# Mutating an antibody Fv against ribosomal RNA small subunit methyltransferase G

The target is ribosomal RNA small subunit methyltransferase G from Myxococcota, possibly a single domain of it: MIAFDAERDAPALDRLAAARELELGEARAPLARFAALVSRWGQRTDLVAGPSVEALVEVLFLDAFALSPLVPEGAELIDVGAGAGAPTIPLALLRPDLRAELREPRRRRVAFMRTAVGALGLAERVRVREGRLADGEEGSFEVALSRATFAPEEWLRRGSALARRVILLLAREAPPERPGWAPIGEVRYAVPSSGAPRRAVAYEAR

The starting Fv, numbered sequentially along each chain: VH: DVQLVEPGAELVQPGASVKMSCKASGYTFTEDIMNWEKQRPGKGLEWIGNIYPKKNRINYDDKFKSKATLTIDTSSNTAYMQLSSLTSEDSAVYYCTRDDDDGILYWGQGTSVTVSS VL: DIVMTQSQKFMSTSVGDRVSITCKASQNVFPLLAWYQQKPGQSPKALIYLANYRHTGVPDRFTGSGSGTDFTLTISNVQSEDLADYFCLQDFGPKLTFGGGTKLEIK

Computed backbone of the complex, before any changes:
Amino acid sequence: MIAFDAERDAPALDRLAAARELELGEARAPLARFAALVSRWGQRTDLVAGPSVEALVEVLFLDAFALSPLVPEGAELIDVGAGAGAPTIPLALLRPDLRAELREPRRRRVAFMRTAVGALGLAERVRVREGRLADGEEGSFEVALSRATFAPEEWLRRGSALARRVILLLAREAPPERPGWAPIGEVRYAVPSSGAPRRAVAYEAR
Amino acid sequence: DVQLVEPGAELVQPGASVKMSCKASGYTFTEDIMNWEKQRPGKGLEWIGNIYPKKNRINYDDKFKSKATLTIDTSSNTAYMQLSSLTSEDSAVYYCTRDDDDGILYWGQGTSVTVSS
Amino acid sequence: DIVMTQSQKFMSTSVGDRVSITCKASQNVFPLLAWYQQKPGQSPKALIYLANYRHTGVPDRFTGSGSGTDFTLTISNVQSEDLADYFCLQDFGPKLTFGGGTKLEIK
Repeated sequence: MIAFDAERDAPALDRLAAARELELGEARAPLARFAALVSRWGQRTDLVAGPSVEALVEVLFLDAFALSPLVPEGAELIDVGAGAGAPTIPLALLRPDLRAELREPRRRRVAFMRTAVGALGLAERVRVREGRLADGEEGSFEVALSRATFAPEEWLRRGSALARRVILLLAREAPPERPGWAPIGEVRYAVPSSGAPRRAVAYEAR
Repeated sequence: DVQLVEPGAELVQPGASVKMSCKASGYTFTEDIMNWEKQRPGKGLEWIGNIYPKKNRINYDDKFKSKATLTIDTSSNTAYMQLSSLTSEDSAVYYCTRDDDDGILYWGQGTSVTVSS
Repeated sequence: DIVMTQSQKFMSTSVGDRVSITCKASQNVFPLLAWYQQKPGQSPKALIYLANYRHTGVPDRFTGSGSGTDFTLTISNVQSEDLADYFCLQDFGPKLTFGGGTKLEIK
């Protein structure tokens, strides 16, 4: 795991935000601290990996910056298989209007996310829940998202039982189809360091 | 039913090498880190290094980089540690430990290495 | 290196008592601390991980507490079979380091 220092390496965060014409404002410092926490814990905890400061910043923040327009004002989100808490913890830092539940079965990752939530002042609106999502589990969230946990078709199926809006984070996959659900919005973007295509797609029931 | 099976004892000559095994069962061997630890009487425990089969990575404490060599055989679910150029300082009990995502919860029985003086 | 200090090297207690064993880290290790019991001639056995989770099969009289740099293992209602060395481990890393141990004696 590459070392990330919040003061020294925050310019990499600035460059990513600038490339997306995004003003970080008061979120800049806590976003940089989140990356530093991921880096410190990543020495022995399998969270996320990047070969450079720029790659780490992209893995943690790019999707959150891109998907933010697809999330309604004041929304309550669920993130299934949250891992290190990206993209949802960064999104909550960018969007103080949001509330979120992070669902993760692995206790060490839960401990990391609870540490991050406490250290970054998110405890009032972001909750970490230990456990797997049961097959067929239902919920009443406004938005459901998941990164790198399910195949796209499976996530759309599971997410459709959890929330009114399901967000898929795709690389080269075609957006899946589900009877009774339609895409209602999309953001296309690329990973700056590699040019790799990405897209965030929001679905709702028709 | 996680088990880590180590041989009980090795008596060796100074300057020689010894290779000890740790046979794992009850979990998916390649998914978790295997650590090795040294315990001398009255000296406490020292981490030697680990091997992570899934990532093809081996790490050593600097003190042990020229002393210990860690290998695995995934076909037999066995981890190995070889100690070279043995001295009386290498007389100790050596443990293998399974390091899953929650931590180090399972210890081998230990291999007692005695280097004759 | 992260230094783990157990300031009490020996403790003496009686069956039925409550005893607390402390461990101090030289820097913040968050909740990434474990406790082990080692009886004479045996390998260590896990008691507590992630500071306060009890390993399977460990009696509920063993509890862990603390975070950051200061950690405590508490044994309530001490039993004669609790005669052992108790030591902590930080696994925040990258190098694992162990406390020096606390030997618990039962009168």

All structures and binding changes here are computational predictions, not experimental observations.

## 1. Light L32H and L96E

Light L32H with L96E is predicted to make the Fv bind far more weakly than the starting design, which remains the running best. Originally, light L32 rests against target W41 and R108, and light L96 against target R44. The mutant cannot be placed reliably, so there are no new contacts to read. Making both leucines polar probably costs hydrophobic packing, but their effects cannot be separated.

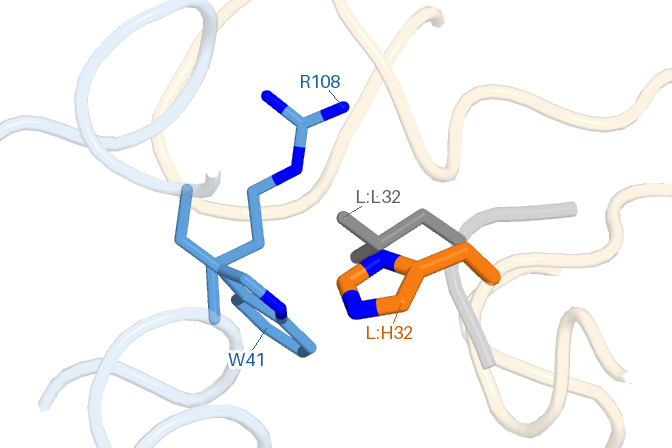
Light L32H beside target W41 and R108, with the old side chain gray, the new one orange and target residues blue. These views use one predicted model apiece and draw its polar contacts as dashes; the discussion ignores those that don't recur across predictions.

## 2. Light G93Q

With light G93Q, predicted affinity improves, and this mutant becomes the running best. Glycine and glutamine both only graze target R44. Nearby, light D91 gains packing and a salt bridge with that arginine while light L96 eases away, and light Y49 settles against target R107. The benefit may be indirect, with the loss of a flexible glycine reshaping CDR-L3.

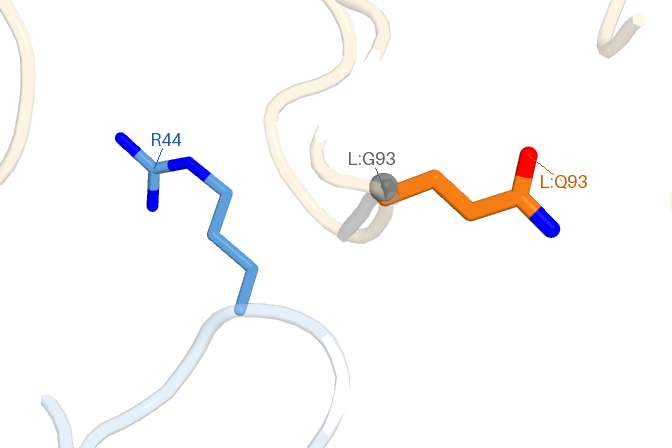
Light G93Q beside target R44.

## 3. Light D91L and P94V

The light D91L and P94V mutant shows no real gain or loss in modelled binding and is set aside. Light L91 keeps the packing and backbone hydrogen bond with target R44 but gives up the salt bridges to R44 and R108. Light V94 only brushes target Q43 and R44, where proline packed. Heavy D101 switches its salt bridge from target R106 to R108, which may compensate.

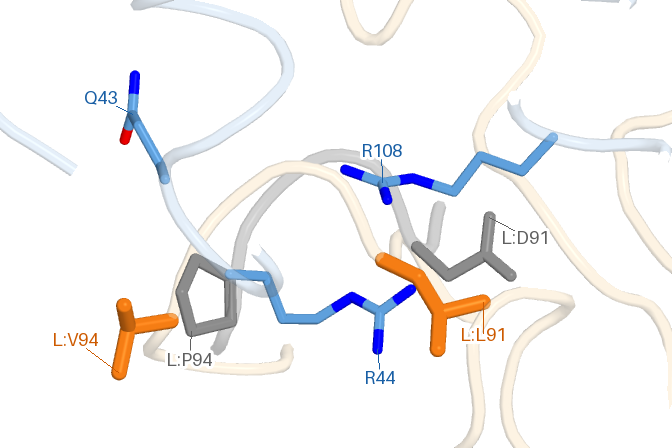
Light D91L and P94V with target Q43, R44 and R108.

## 4. Light N28H, F92Q and P94Q

Light N28H, F92Q and P94Q together are expected to weaken binding greatly relative to the running best. Light H28 and Q92 gain hydrogen bonds to target R40, but position 92 loses target W41, and light Q94 hardly reaches target Q43 and R44. Light F30 also comes off target L37, R40 and W41. The new polar contacts seem poor payment for so much lost nonpolar packing.

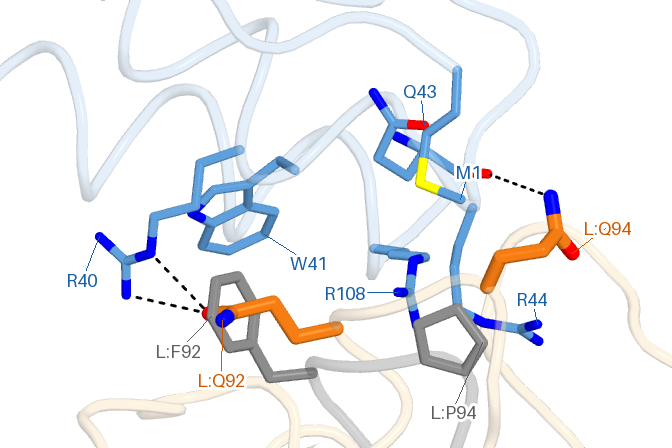
Light F92Q and P94Q among target residues including R40, W41, Q43 and R44.

## 5. Light F30D

With light F30D, computed affinity falls sharply. The phenylalanine in CDR-L1 lies across target L37, R40, W41 and T115, all helical residues, whereas aspartate just skims W41. Light L50 also loses target R108, although light N28 gains a backbone hydrogen bond to target R40. This single replacement suggests that the patch wants a broad hydrophobic face, which a small carboxylate cannot supply.

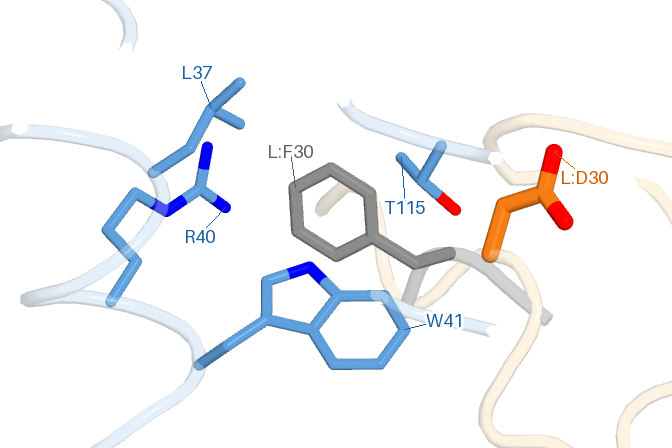
Light F30D with target L37, R40, W41 and T115.

## 6. Light F30D, P31V and H55N

The light F30D, P31V and H55N mutant is predicted to bind worse and is dropped. This time light D30 forms a salt bridge with target R40 and both hydrogen-bonds to and packs against W41, yet the ring's contacts with L37 and T115 are still missing. Light V31 meets target W41 as proline did, and light position 55 makes no lasting contact either way. The better-placed aspartate may explain why the loss is milder than with F30D alone.

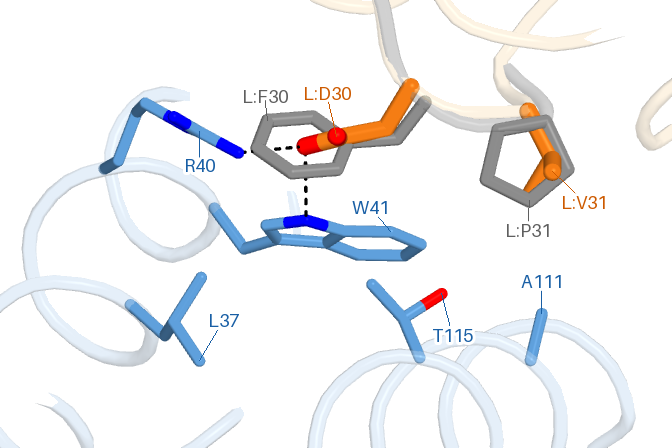
Light F30D and P31V with target L37, R40, W41, A111 and T115.

## 7. Light P94A and L96F

Light P94A with L96F is modelled to leave the Fv a weaker binder than the running best. Alanine gives up the proline's packing against target Q43 and R44, while phenylalanine sits closer against R44 than leucine did. The heavy chain gains contacts with target R44, T45 and D46, but light F30 loses target L37, and light D91 its bonds to target R108. The Fv may be shifting at the light chain's expense.

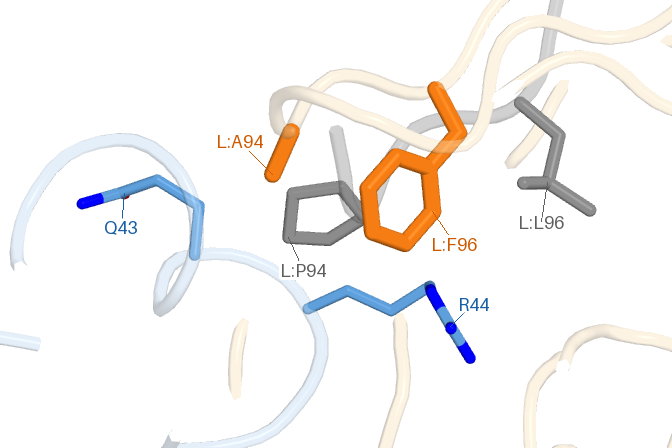
Light P94A and L96F with target Q43 and R44.

## 8. Light F92I

With light F92I, predicted affinity holds about level, and the running best stands. Isoleucine keeps the phenylalanine's contact with target R40 but not with W41. Light D91 loses its bonds to target R108, while light N28 gains a backbone hydrogen bond to target R40. An aromatic ring appears dispensable at light 92.

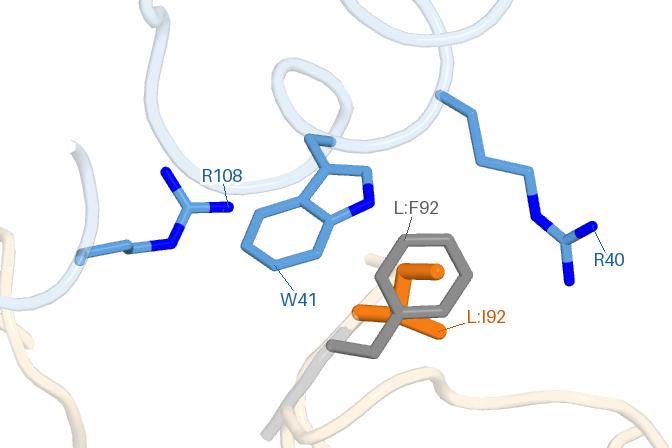
Light F92I with target R40, W41 and R108.

## 9. Heavy D99E and light P31V

The heavy D99E and light P31V mutant is computed to bind better and becomes the running best. Heavy E99 keeps the salt bridge to target R44, while light V31 only brushes target W41 and A111, where proline packed against W41. Target R44 leaves light D91, gaining a backbone hydrogen bond with light P94 and packing with light L96. Glutamate's extra reach may let the arginine settle differently, though neither replacement is tested alone.

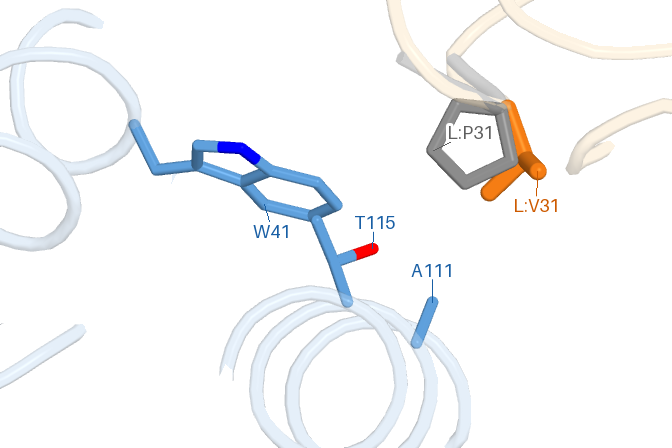
Light P31V with target W41, A111 and T115.

## 10. Light Y53F, F92I and P94Y

Light Y53F, F92I and P94Y together are predicted to strengthen binding, and all three join the running best. Light F53 stays against target R107 but loses the hydrogen bond to E130, and light I92 now holds both target R40 and W41. Light Y94 preserves the proline's contacts and adds a backbone hydrogen bond to target Q43, while light N28 gains one to target R40. These bonds may account for the gain, but the credit belongs to the set.

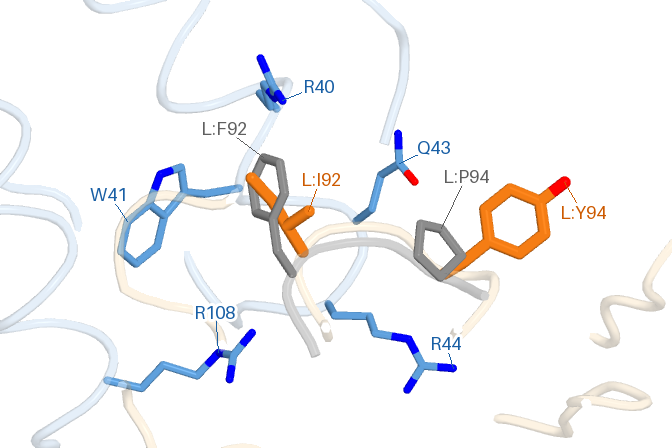
Light F92I and P94Y with target R40, W41, Q43, R44 and R108.

## 11. Heavy D101L, light L32E and light Y49Q

With heavy D101L, light L32E and light Y49Q, expected affinity drops steeply. Heavy L101 still lies against target R106 but cannot form the salt bridge, and light Q49 loses the tyrosine's packing and hydrogen bond with target R107. Light E32 keeps target W41 and trades packing against R108 for a salt bridge. Even with further new salt bridges from heavy K55 and E99, this probably fails to repay the lost contacts and the cost of desolvating a carboxylate.

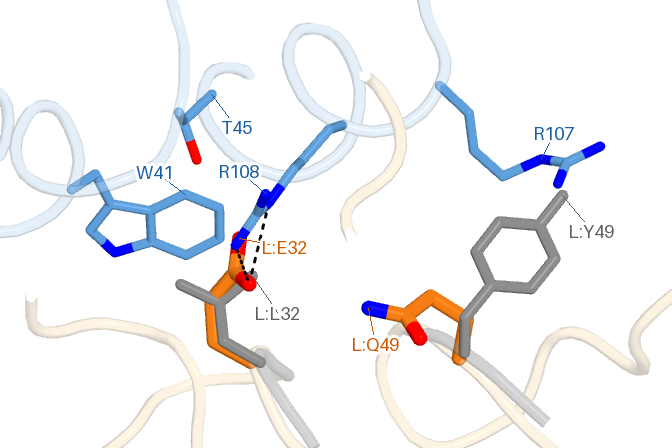
Light L32E and Y49Q with target W41, T45, R107 and R108.

## 12. Light L32D, K95M and L96F

The light L32D, K95M and L96F mutant is predicted to bind far worse and is discarded. Light D32 pairs with target R108 but loses the leucine's packing there and against W41. Light 95 has no steady contact before or after, and light F96 meets target R44 as leucine did. Heavy N35 and D101 lose polar bonds to target R44 and R106, respectively. An acid at light 32 is again a suspect, although L96F also appears in an earlier unfavorable mutant.

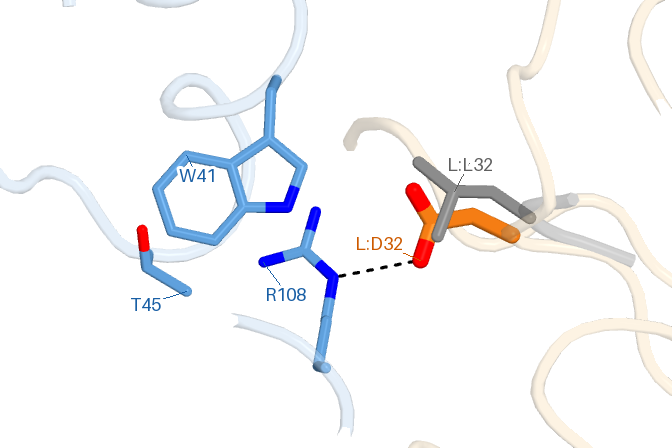
Light L32D with target W41, T45 and R108.

## 13. Light L32T

Light L32T is expected to leave binding about equal to that of the running best, so leucine stays. Threonine preserves the packing against target W41 and R108, and light L50 picks up target A111. The position apparently tolerates a smaller, uncharged side chain that still touches both partners.

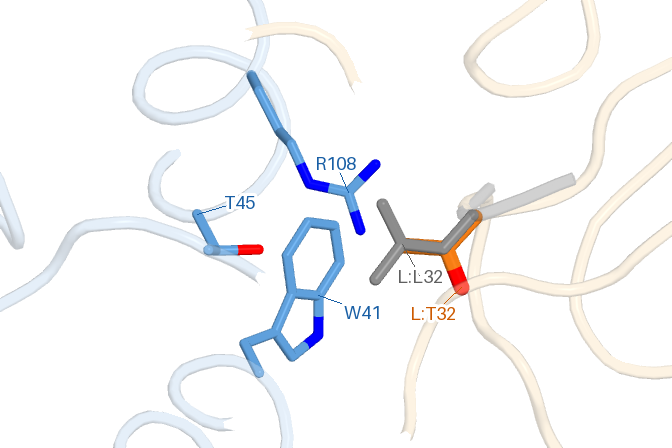
Light L32T with target W41, T45 and R108.

## 14. Heavy N35T, light Q27Y and light F53G

With heavy N35T, light Q27Y and light F53G, modelled affinity declines. Light Y27 packs against target R40, which glutamine only grazed, but heavy T35 loses the hydrogen bond to target R44, and light G53 has no ring to lay against target R107. Heavy D102 moves in to pair with that arginine. The two lost contacts plausibly outweigh the additions.

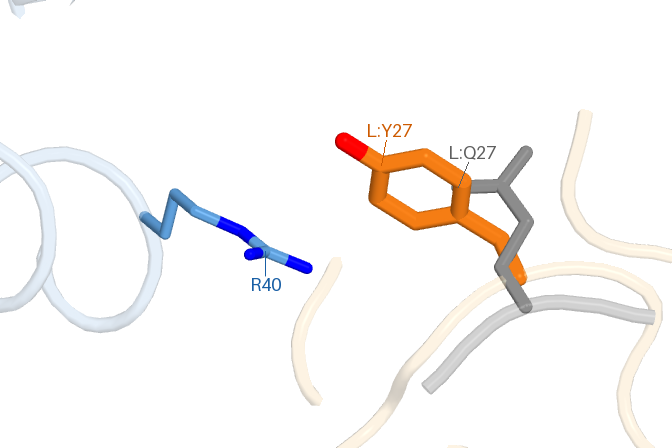
Light Q27Y beside target R40.

## 15. Light Y49P and I92V

The light Y49P and I92V mutant is computed to bind worse and is not kept. Proline at this framework position abandons target R107 and merely skims R108, while the shorter valine loses the packing against target R40 and W41. Heavy D102 again forms a salt bridge with target R107, seemingly too little to compensate. Either replacement could be responsible.

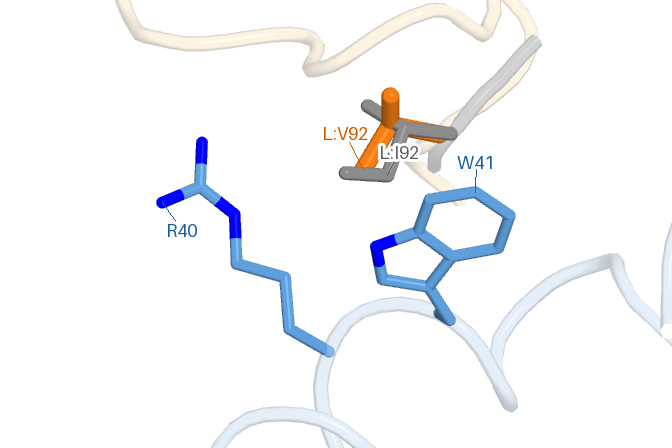
Light I92V with target R40 and W41.

## The final design and what the target wants

The overall best is mutant 10, carrying heavy D99E and light P31V, Y53F, F92I, G93Q and P94Y. Its interface is confidently modelled, and it is predicted to bind far better than the starting Fv.

Its sequence: VH: DVQLVEPGAELVQPGASVKMSCKASGYTFTEDIMNWEKQRPGKGLEWIGNIYPKKNRINYDDKFKSKATLTIDTSSNTAYMQLSSLTSEDSAVYYCTREDDDGILYWGQGTSVTVSS VL: DIVMTQSQKFMSTSVGDRVSITCKASQNVFVLLAWYQQKPGQSPKALIYLANFRHTGVPDRFTGSGSGTDFTLTISNVQSEDLADYFCLQDIQYKLTFGGGTKLEIK

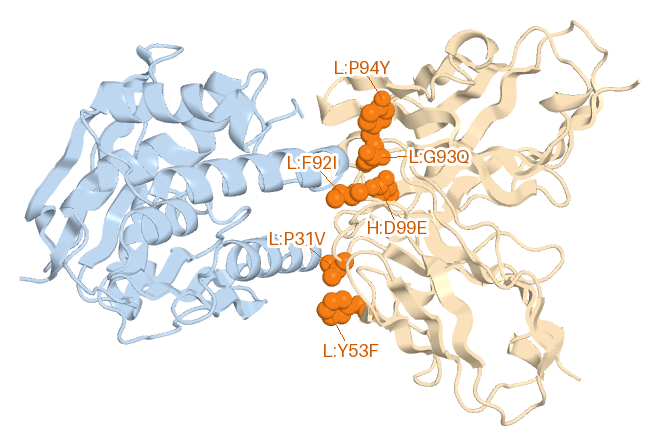
The whole final complex, with the target pale blue, the binder pale orange and side chains that differ from the start as orange spheres.

The predictions favor hydrophobic cover for the helical patch around target W41. The clearest case is phenylalanine at light 30, supported by leucine or threonine at light 32 and isoleucine or phenylalanine at light 92.

Around target Q43 and R44, they favor heavy E99 for a salt bridge, heavy N35 for a hydrogen bond, light L96 for packing, and light Q93 and Y94 for backbone hydrogen bonds. Of these, only Q93 shows its benefit in isolation. Target R107 appears best served by aromatic rings at light 49 and 53, and target R106 by an acid at heavy 101. Light D91 pairs with target R108, though that bridge seems expendable.

The predictions argue against aspartate at light 30 and, from combined replacements only, against acids or histidine at light 32, replacing light L96 with glutamate or phenylalanine, and removing the rings at light 49 and 53. Although this site is rich in arginine, mutants that gain a salt bridge by giving up nonpolar packing at light 30 or 32 are consistently predicted to bind more weakly.